# Side-chain preferences of a minibinder against a Bacillales thioredoxin

This site on a thioredoxin from Bacillales poses a problem of mixed chemistry. An exposed tryptophan lies among charged and polar loops, beside a helical surface that is only partly nonpolar. A binder must cover the hydrophobic groups while compensating any polar group from which it displaces water.

Target sequence: MTNLNEWFDKGLTAEAYKDQMESHKENMVSVYEQFTLPEDETFFEKLKEQKLRAIVITEDWCGDAMMNNPVLLKLAERSGIDVRFILRDSNIELMDQYLTNGKSRAIPIFIFIDQNGKELAKWGPRAKKVQAFVDEARSNLPAKEDPAFKDGQQLMIKQLTAAYTEREDFWNEVYRELKDQLTMVKSAN

Starting minibinder, 66 residues: QPLPFDLDDDDPDLLQEIFFLQKWFIDQARAAGASREEVARLRAALDEQLTLDDVRRAYEEFQRSR

The predicted pose of the binder on its target:
Amino acid sequence: MTNLNEWFDKGLTAEAYKDQMESHKENMVSVYEQFTLPEDETFFEKLKEQKLRAIVITEDWCGDAMMNNPVLLKLAERSGIDVRFILRDSNIELMDQYLTNGKSRAIPIFIFIDQNGKELAKWGPRAKKVQAFVDEARSNLPAKEDPAFKDGQQLMIKQLTAAYTEREDFWNEVYRELKDQLTMVKSAN
Amino acid sequence: QPLPFDLDDDDPDLLQEIFFLQKWFIDQARAAGASREEVARLRAALDEQLTLDDVRRAYEEFQRSR
């Protein structure tokens, strides 16, 4: 598959993606229900006029996807952006076109396209503020050879999951970065 | 049954790849005809495994117990 229209057409709707989730489903729904879009009516109406579409490369096992996907969905619903979800693990051909730092298959990745399938913007996998939080949490882990490393990782995962499902400032930072990316796009129509 | 990519122990995103591997082995068990009860047992065994070697070992033990 070589163009983004074909990838978009292959993707799952938000309802179909939710229906097939086996991990993080309840947390994703909770973030979706709790997140309130800022008042940005001029921005939303300008986006609606552009008739954007989005491809999301994602998997349900990914905590970043669990937090970031519902923020995108709220923005997209208000702004008339049609969203499709592509599972990373069965679509490595697409994933490898969107490597983080030229190396990592990190998700989620949001790819914004116009009606002709032209990429206008991309975002992911993390907002800068969230990345700084994760980096600090990792810096507190014992050395990998330390017997305490495994327990430290488990505690860190619980702390990250709690933060992702509770911190509205993280959700708002994801929104702010999406707005920054989408303010710069121009549709080719 | 090859892994879809190589894991790097120094990769800062290694935990995401371990979560992927847990799901990948669950999917392999389903493809091999594991029952819902067998899959639940495998999932429980994998939930505590946060290194590549531990995930692989848990799956091998599950295979032997089928």

Each variant was made from the working design, the best up to that point, and compared with it. Structures and outcomes alike came from computational prediction rather than laboratory measurement.

## 1. R30A

Arg30, in binder helix 1, formed a salt bridge with target Glu22. Shortening it to alanine left predicted affinity essentially unchanged, and the mutation was not kept. Ala30 had no consistent partner, which suggested that the bridge contributed little.

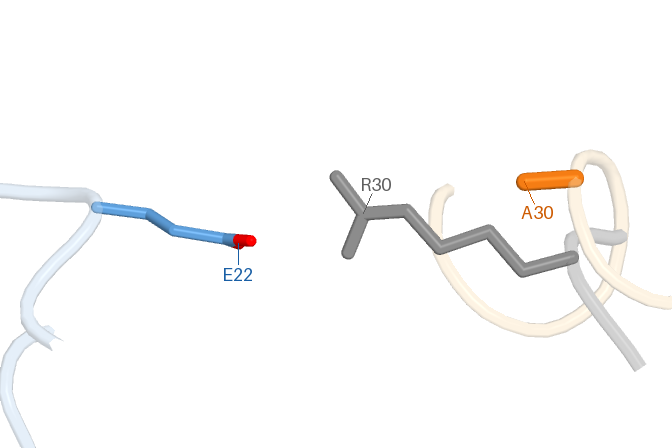
R30A beside target Glu22, with the old side chain gray, the new one orange and the target blue. These views use one predicted model apiece and draw its polar contacts as dashes; the text counts only contacts that most of the models share.

## 2. F20H

Phe20, also in binder helix 1, rested against target Trp61 and Asp89. The histidine variant was a poorer predicted binder and was set aside. It could not be placed reliably on the target, but a smaller, more polar ring plausibly covered the tryptophan less well.

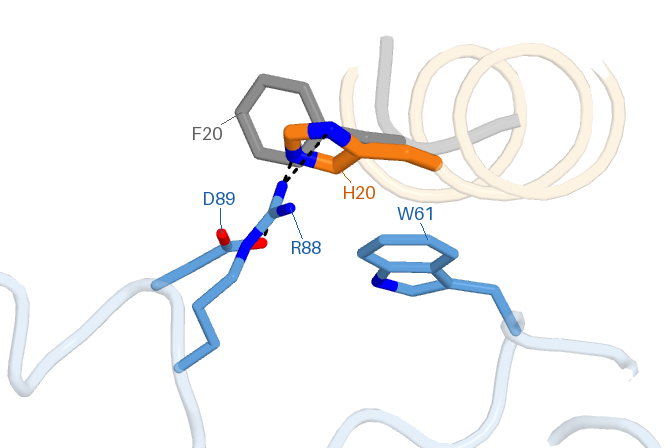
F20H with target Trp61, Arg88 and Asp89.

## 3. Q16I

Isoleucine replaced binder Gln16, a helix 1 residue touching target Trp61. Computed binding stayed about level, so glutamine remained. The binder adopted a different pose, however, with Ile16 against target Val134 and Met156. The similar outcome therefore did not show that isoleucine could fill glutamine's role.

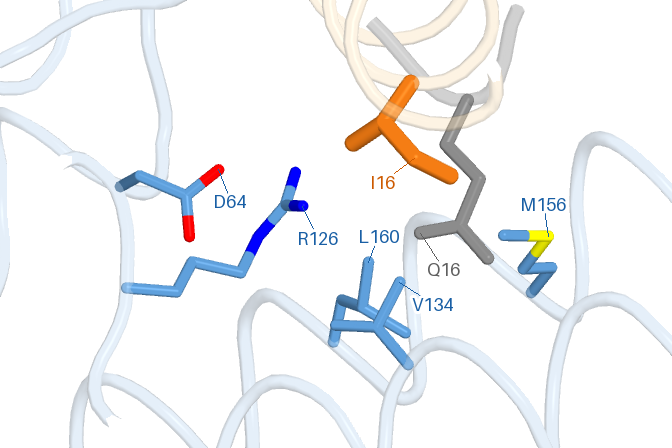
Q16I, with the old binder laid onto the new pose, near target Val134, Met156 and Leu160.

## 4. D6P and K23R

Asp6, in the binder's N-terminal loop, had no regular partner, while Lys23 in helix 1 paired with target Glu59 and Asp60 and lay against Trp61. With both mutations, predicted affinity increased greatly, and this variant became the working design.

Arg23 kept the Asp60 and Trp61 contacts and hydrogen-bonded to target Ser23, whereas Pro6 only grazed target Arg105. Binder Leu50 also gained a backbone hydrogen bond to target Gln153. Arginine's flat guanidinium group may suit this acidic, aromatic patch, and proline may stiffen the loop, but neither mutation was tested alone.

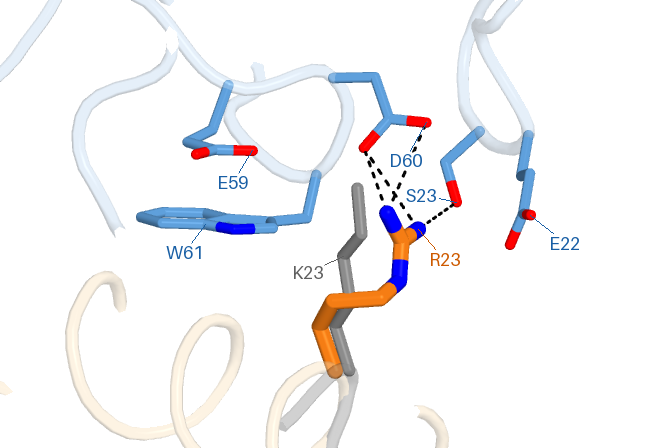
K23R with target Ser23, Glu59, Asp60 and Trp61.

## 5. F5Q and R30H

Binder loop residue Phe5 nestled against target Arg88, Ile92 and Arg105, and Arg30 still paired with target Glu22. Computed binding went down sharply with the double mutation, which was discarded. Gln5 merely brushed Arg105, and His30 held no partner. Target Glu22 also lost a bridge to binder Arg43 and gained one to Arg23. Given the earlier tolerance of R30A, lost aromatic packing was the likelier cause, although it was not isolated.

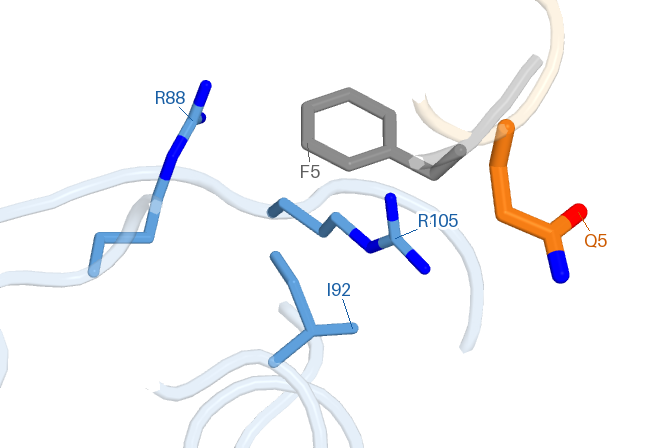
F5Q with target Arg88, Ile92 and Arg105.

## 6. L50F

From a binder loop, Leu50 contacted Gln153, Gln154 and Ile157 on a target helix. Phenylalanine was predicted to improve binding and entered the working design. It lay against those same residues, so its broader ring probably covered the existing patch more fully.

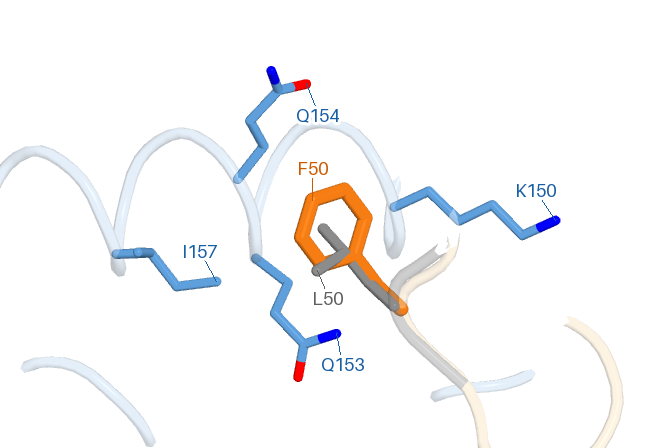
L50F with target Lys150, Gln153, Gln154 and Ile157.

## 7. L15F and F50Y

Leu15, in binder helix 1, touched target Ile157, as did Phe50 alongside its glutamine contacts. Mutating both made little difference to predicted affinity, and neither change was retained. Phe15 turned to target Arg138 and Leu160, while Tyr50 hydrogen-bonded to target Gln154. The mutations may each have been neutral, or their effects may have cancelled.

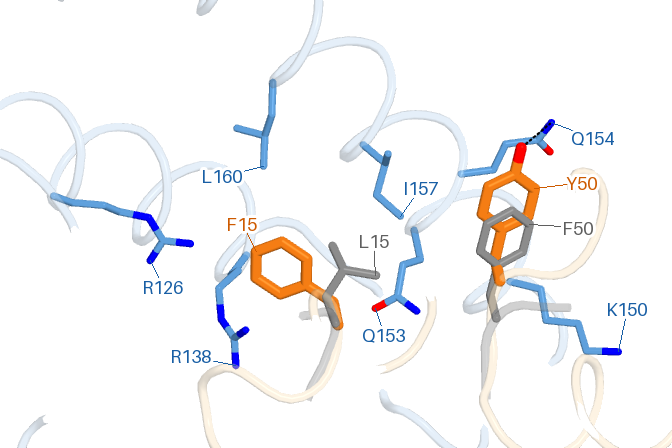
L15F and F50Y with target Arg138, Gln154, Ile157 and Leu160.

## 8. R57A

Arg57, in binder helix 3, made no persistent contact with the target. The alanine variant was expected to bind about equally well and was not adopted. Ala57 likewise lacked a partner, consistent with a position outside the interface.

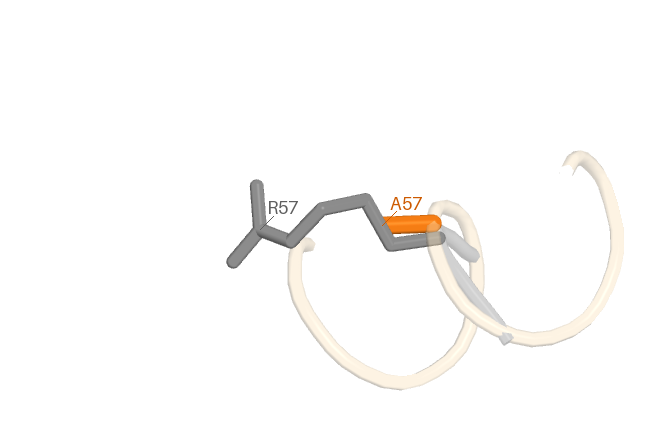
R57A, with no target residue close enough to be drawn.

## 9. D11L

Asp11, in the binder's N-terminal loop, only skimmed target Ser104. Predicted affinity decreased with leucine, so aspartate stayed. Leu11 made no lasting contact, and so small a difference did not explain the result. Aspartate may have favored the loop's conformation or complemented nearby positive charge.

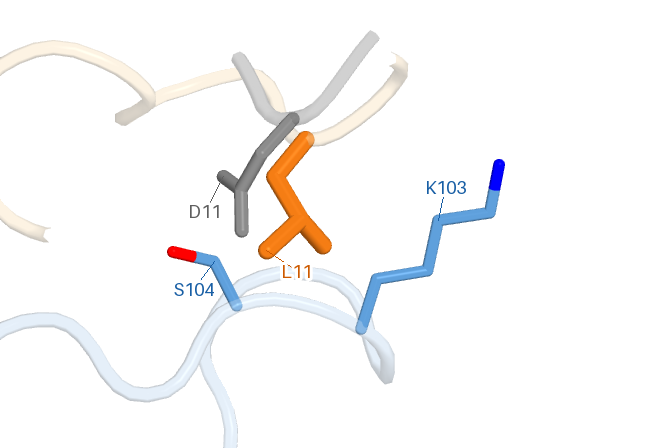
D11L with target Lys103 and Ser104.

## 10. D13E

In the same loop, Asp13 made only glancing contact with target Ser104, Ala106 and Arg138. Computed binding went up with glutamate, which was carried forward.

Glu13 settled against Ser104 and Ala106 and formed a salt bridge with target Arg126. Nearby, binder Asp8 paired with target Lys103, binder Asp11 hydrogen-bonded to Ser104, and binder Gln16 reached Ala106. Since the charge was unchanged, the extra methylene probably supplied useful reach and helped seat the loop.

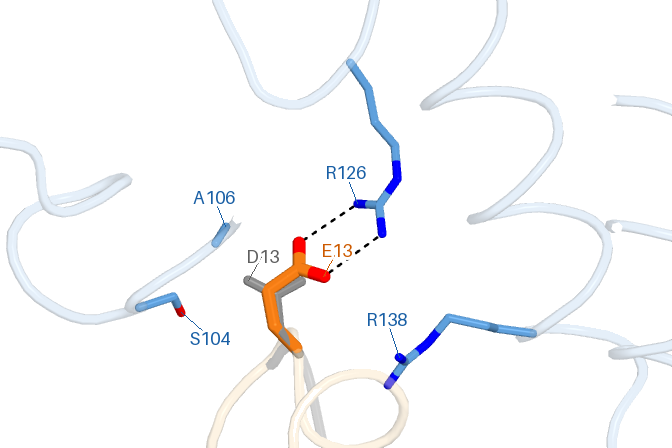
D13E with target Ser104, Ala106, Arg126 and Arg138.

## 11. L15E

Binder Leu15, now lying against target Gln153 and Ile157, was changed to glutamate. Predicted affinity held roughly steady, and leucine was retained. Glu15 bridged to target Arg138 and touched Gln153 and Met156, so an ion pair may have offset the lost Ile157 contact.

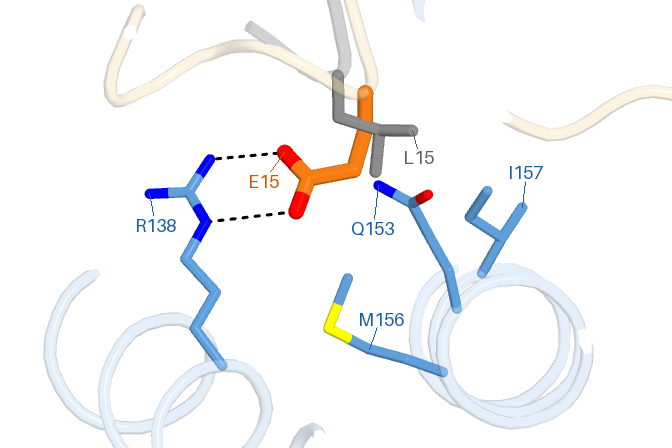
L15E with target Arg138, Gln153, Met156 and Ile157.

## 12. F19Q

Phe19, in binder helix 1, spanned target Trp61 and Ile157. Glutamine gave a comparable predicted binder, and the working design stood. Gln19 touched only Trp61, implying that an aromatic ring was dispensable here.

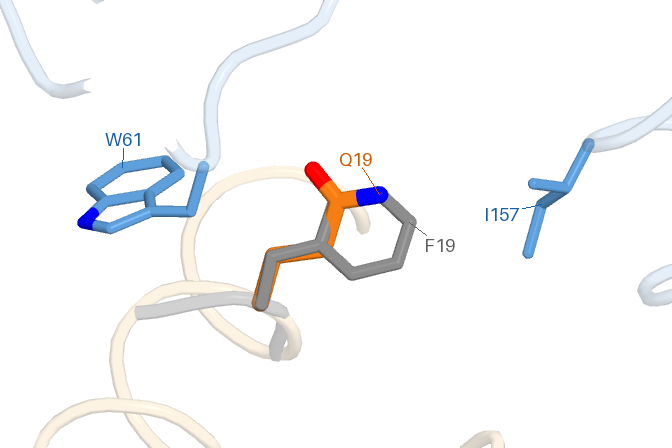
F19Q with target Trp61 and Ile157.

## 13. Q16F

By this stage, binder Gln16 contacted target Trp61 and Ala106 and hydrogen-bonded to the target backbone at Arg105 and Ile107. Phenylalanine was predicted to impair binding severely and was rejected. No reliable pose emerged. Neither phenylalanine nor isoleucine can make glutamine's side-chain hydrogen bonds, but the bulkier ring may also have lacked the alternative fit available to isoleucine in the earlier design.

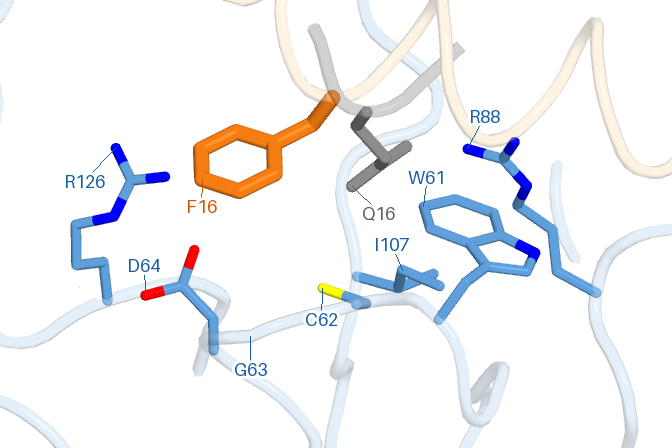
Q16F with target Trp61, Cys62, Asp64 and Ile107.

## 14. F20W

Binder Phe20, still against target Trp61 and Asp89, was enlarged to tryptophan. This variant was expected to be a weaker binder and was dropped. Trp20 kept both partners, but binder Phe5 lost contact with target Arg88, suggesting that the larger ring disturbed neighboring packing.

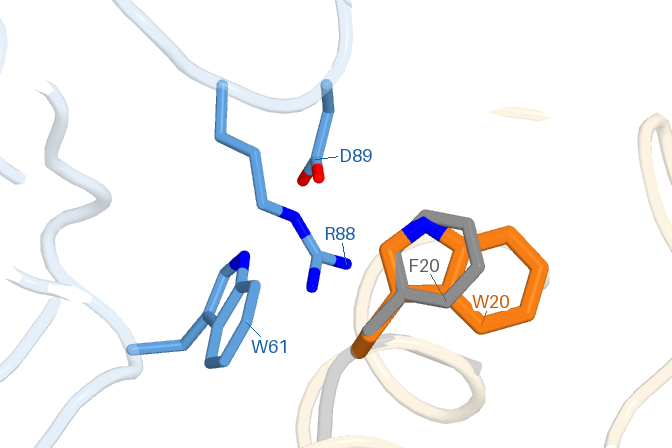
F20W with target Trp61, Arg88 and Asp89.

## 15. E13Q and R30Y

Binder Glu13 touched target Ser104 and Ala106 and paired with Arg126, while binder Arg30 paired with target Glu22. Replacing both decreased predicted affinity steeply, so the working design was kept.

The pose shifted, and Gln13 contacted target Cys62, Ala106 and Ile107, hydrogen-bonding to Asp64 and the Ile107 backbone. Tyr30 had no regular partner, and binder Asp8, Gln16 and Phe19 each lost contact with a target neighbor. Because R30A had been tolerated, neutralizing Glu13 was the more plausible cause, although an effect of tyrosine could not be excluded.

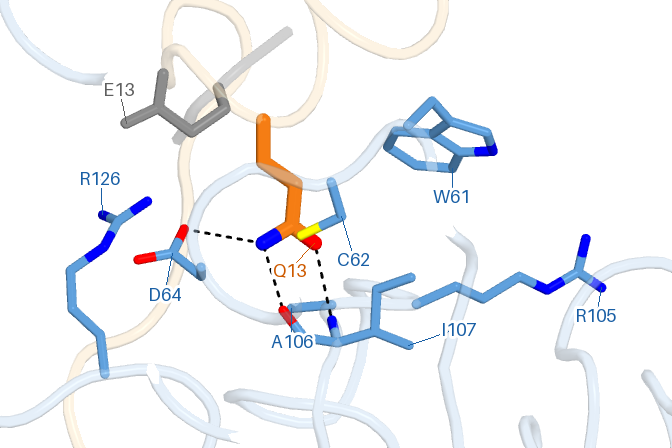
E13Q, with the old binder laid onto the new pose, near target Cys62, Asp64, Ile107 and Arg126.

## The final design and the preferences of the site

The best design overall was variant 10, carrying D6P, D13E, K23R and L50F. It was a far better predicted binder than the start, and its interface was modelled with confidence.

Final sequence: QPLPFPLDDDDPELLQEIFFLQRWFIDQARAAGASREEVARLRAALDEQFTLDDVRRAYEEFQRSR

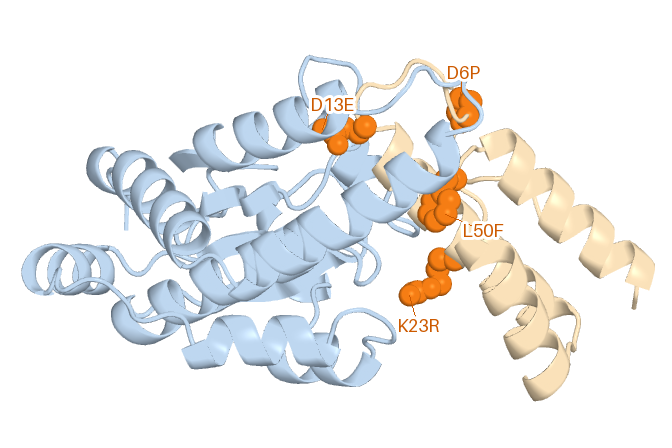
The final complex, with the target pale blue, the binder pale orange and side chains that differ from the start as orange spheres.

Around target Trp61, the predictions favored a binder with phenylalanine at position 20, glutamine at 16 to meet the target backbone, and arginine at 23, which was supported only jointly with proline at 6. They preferred glutamate over aspartate at 13, within reach of target Arg126, and phenylalanine over leucine at 50, against target Ile157. Binder Asp11 and probably Phe5 were worth preserving, whereas positions 15, 19, 30 and 57 each tolerated a single mutation.

The changes to avoid, by these predictions, were histidine or tryptophan at 20, phenylalanine at 16 and leucine at 11. On the less certain evidence of double mutations, so were removing the ring at 5 and neutralizing the charge at 13.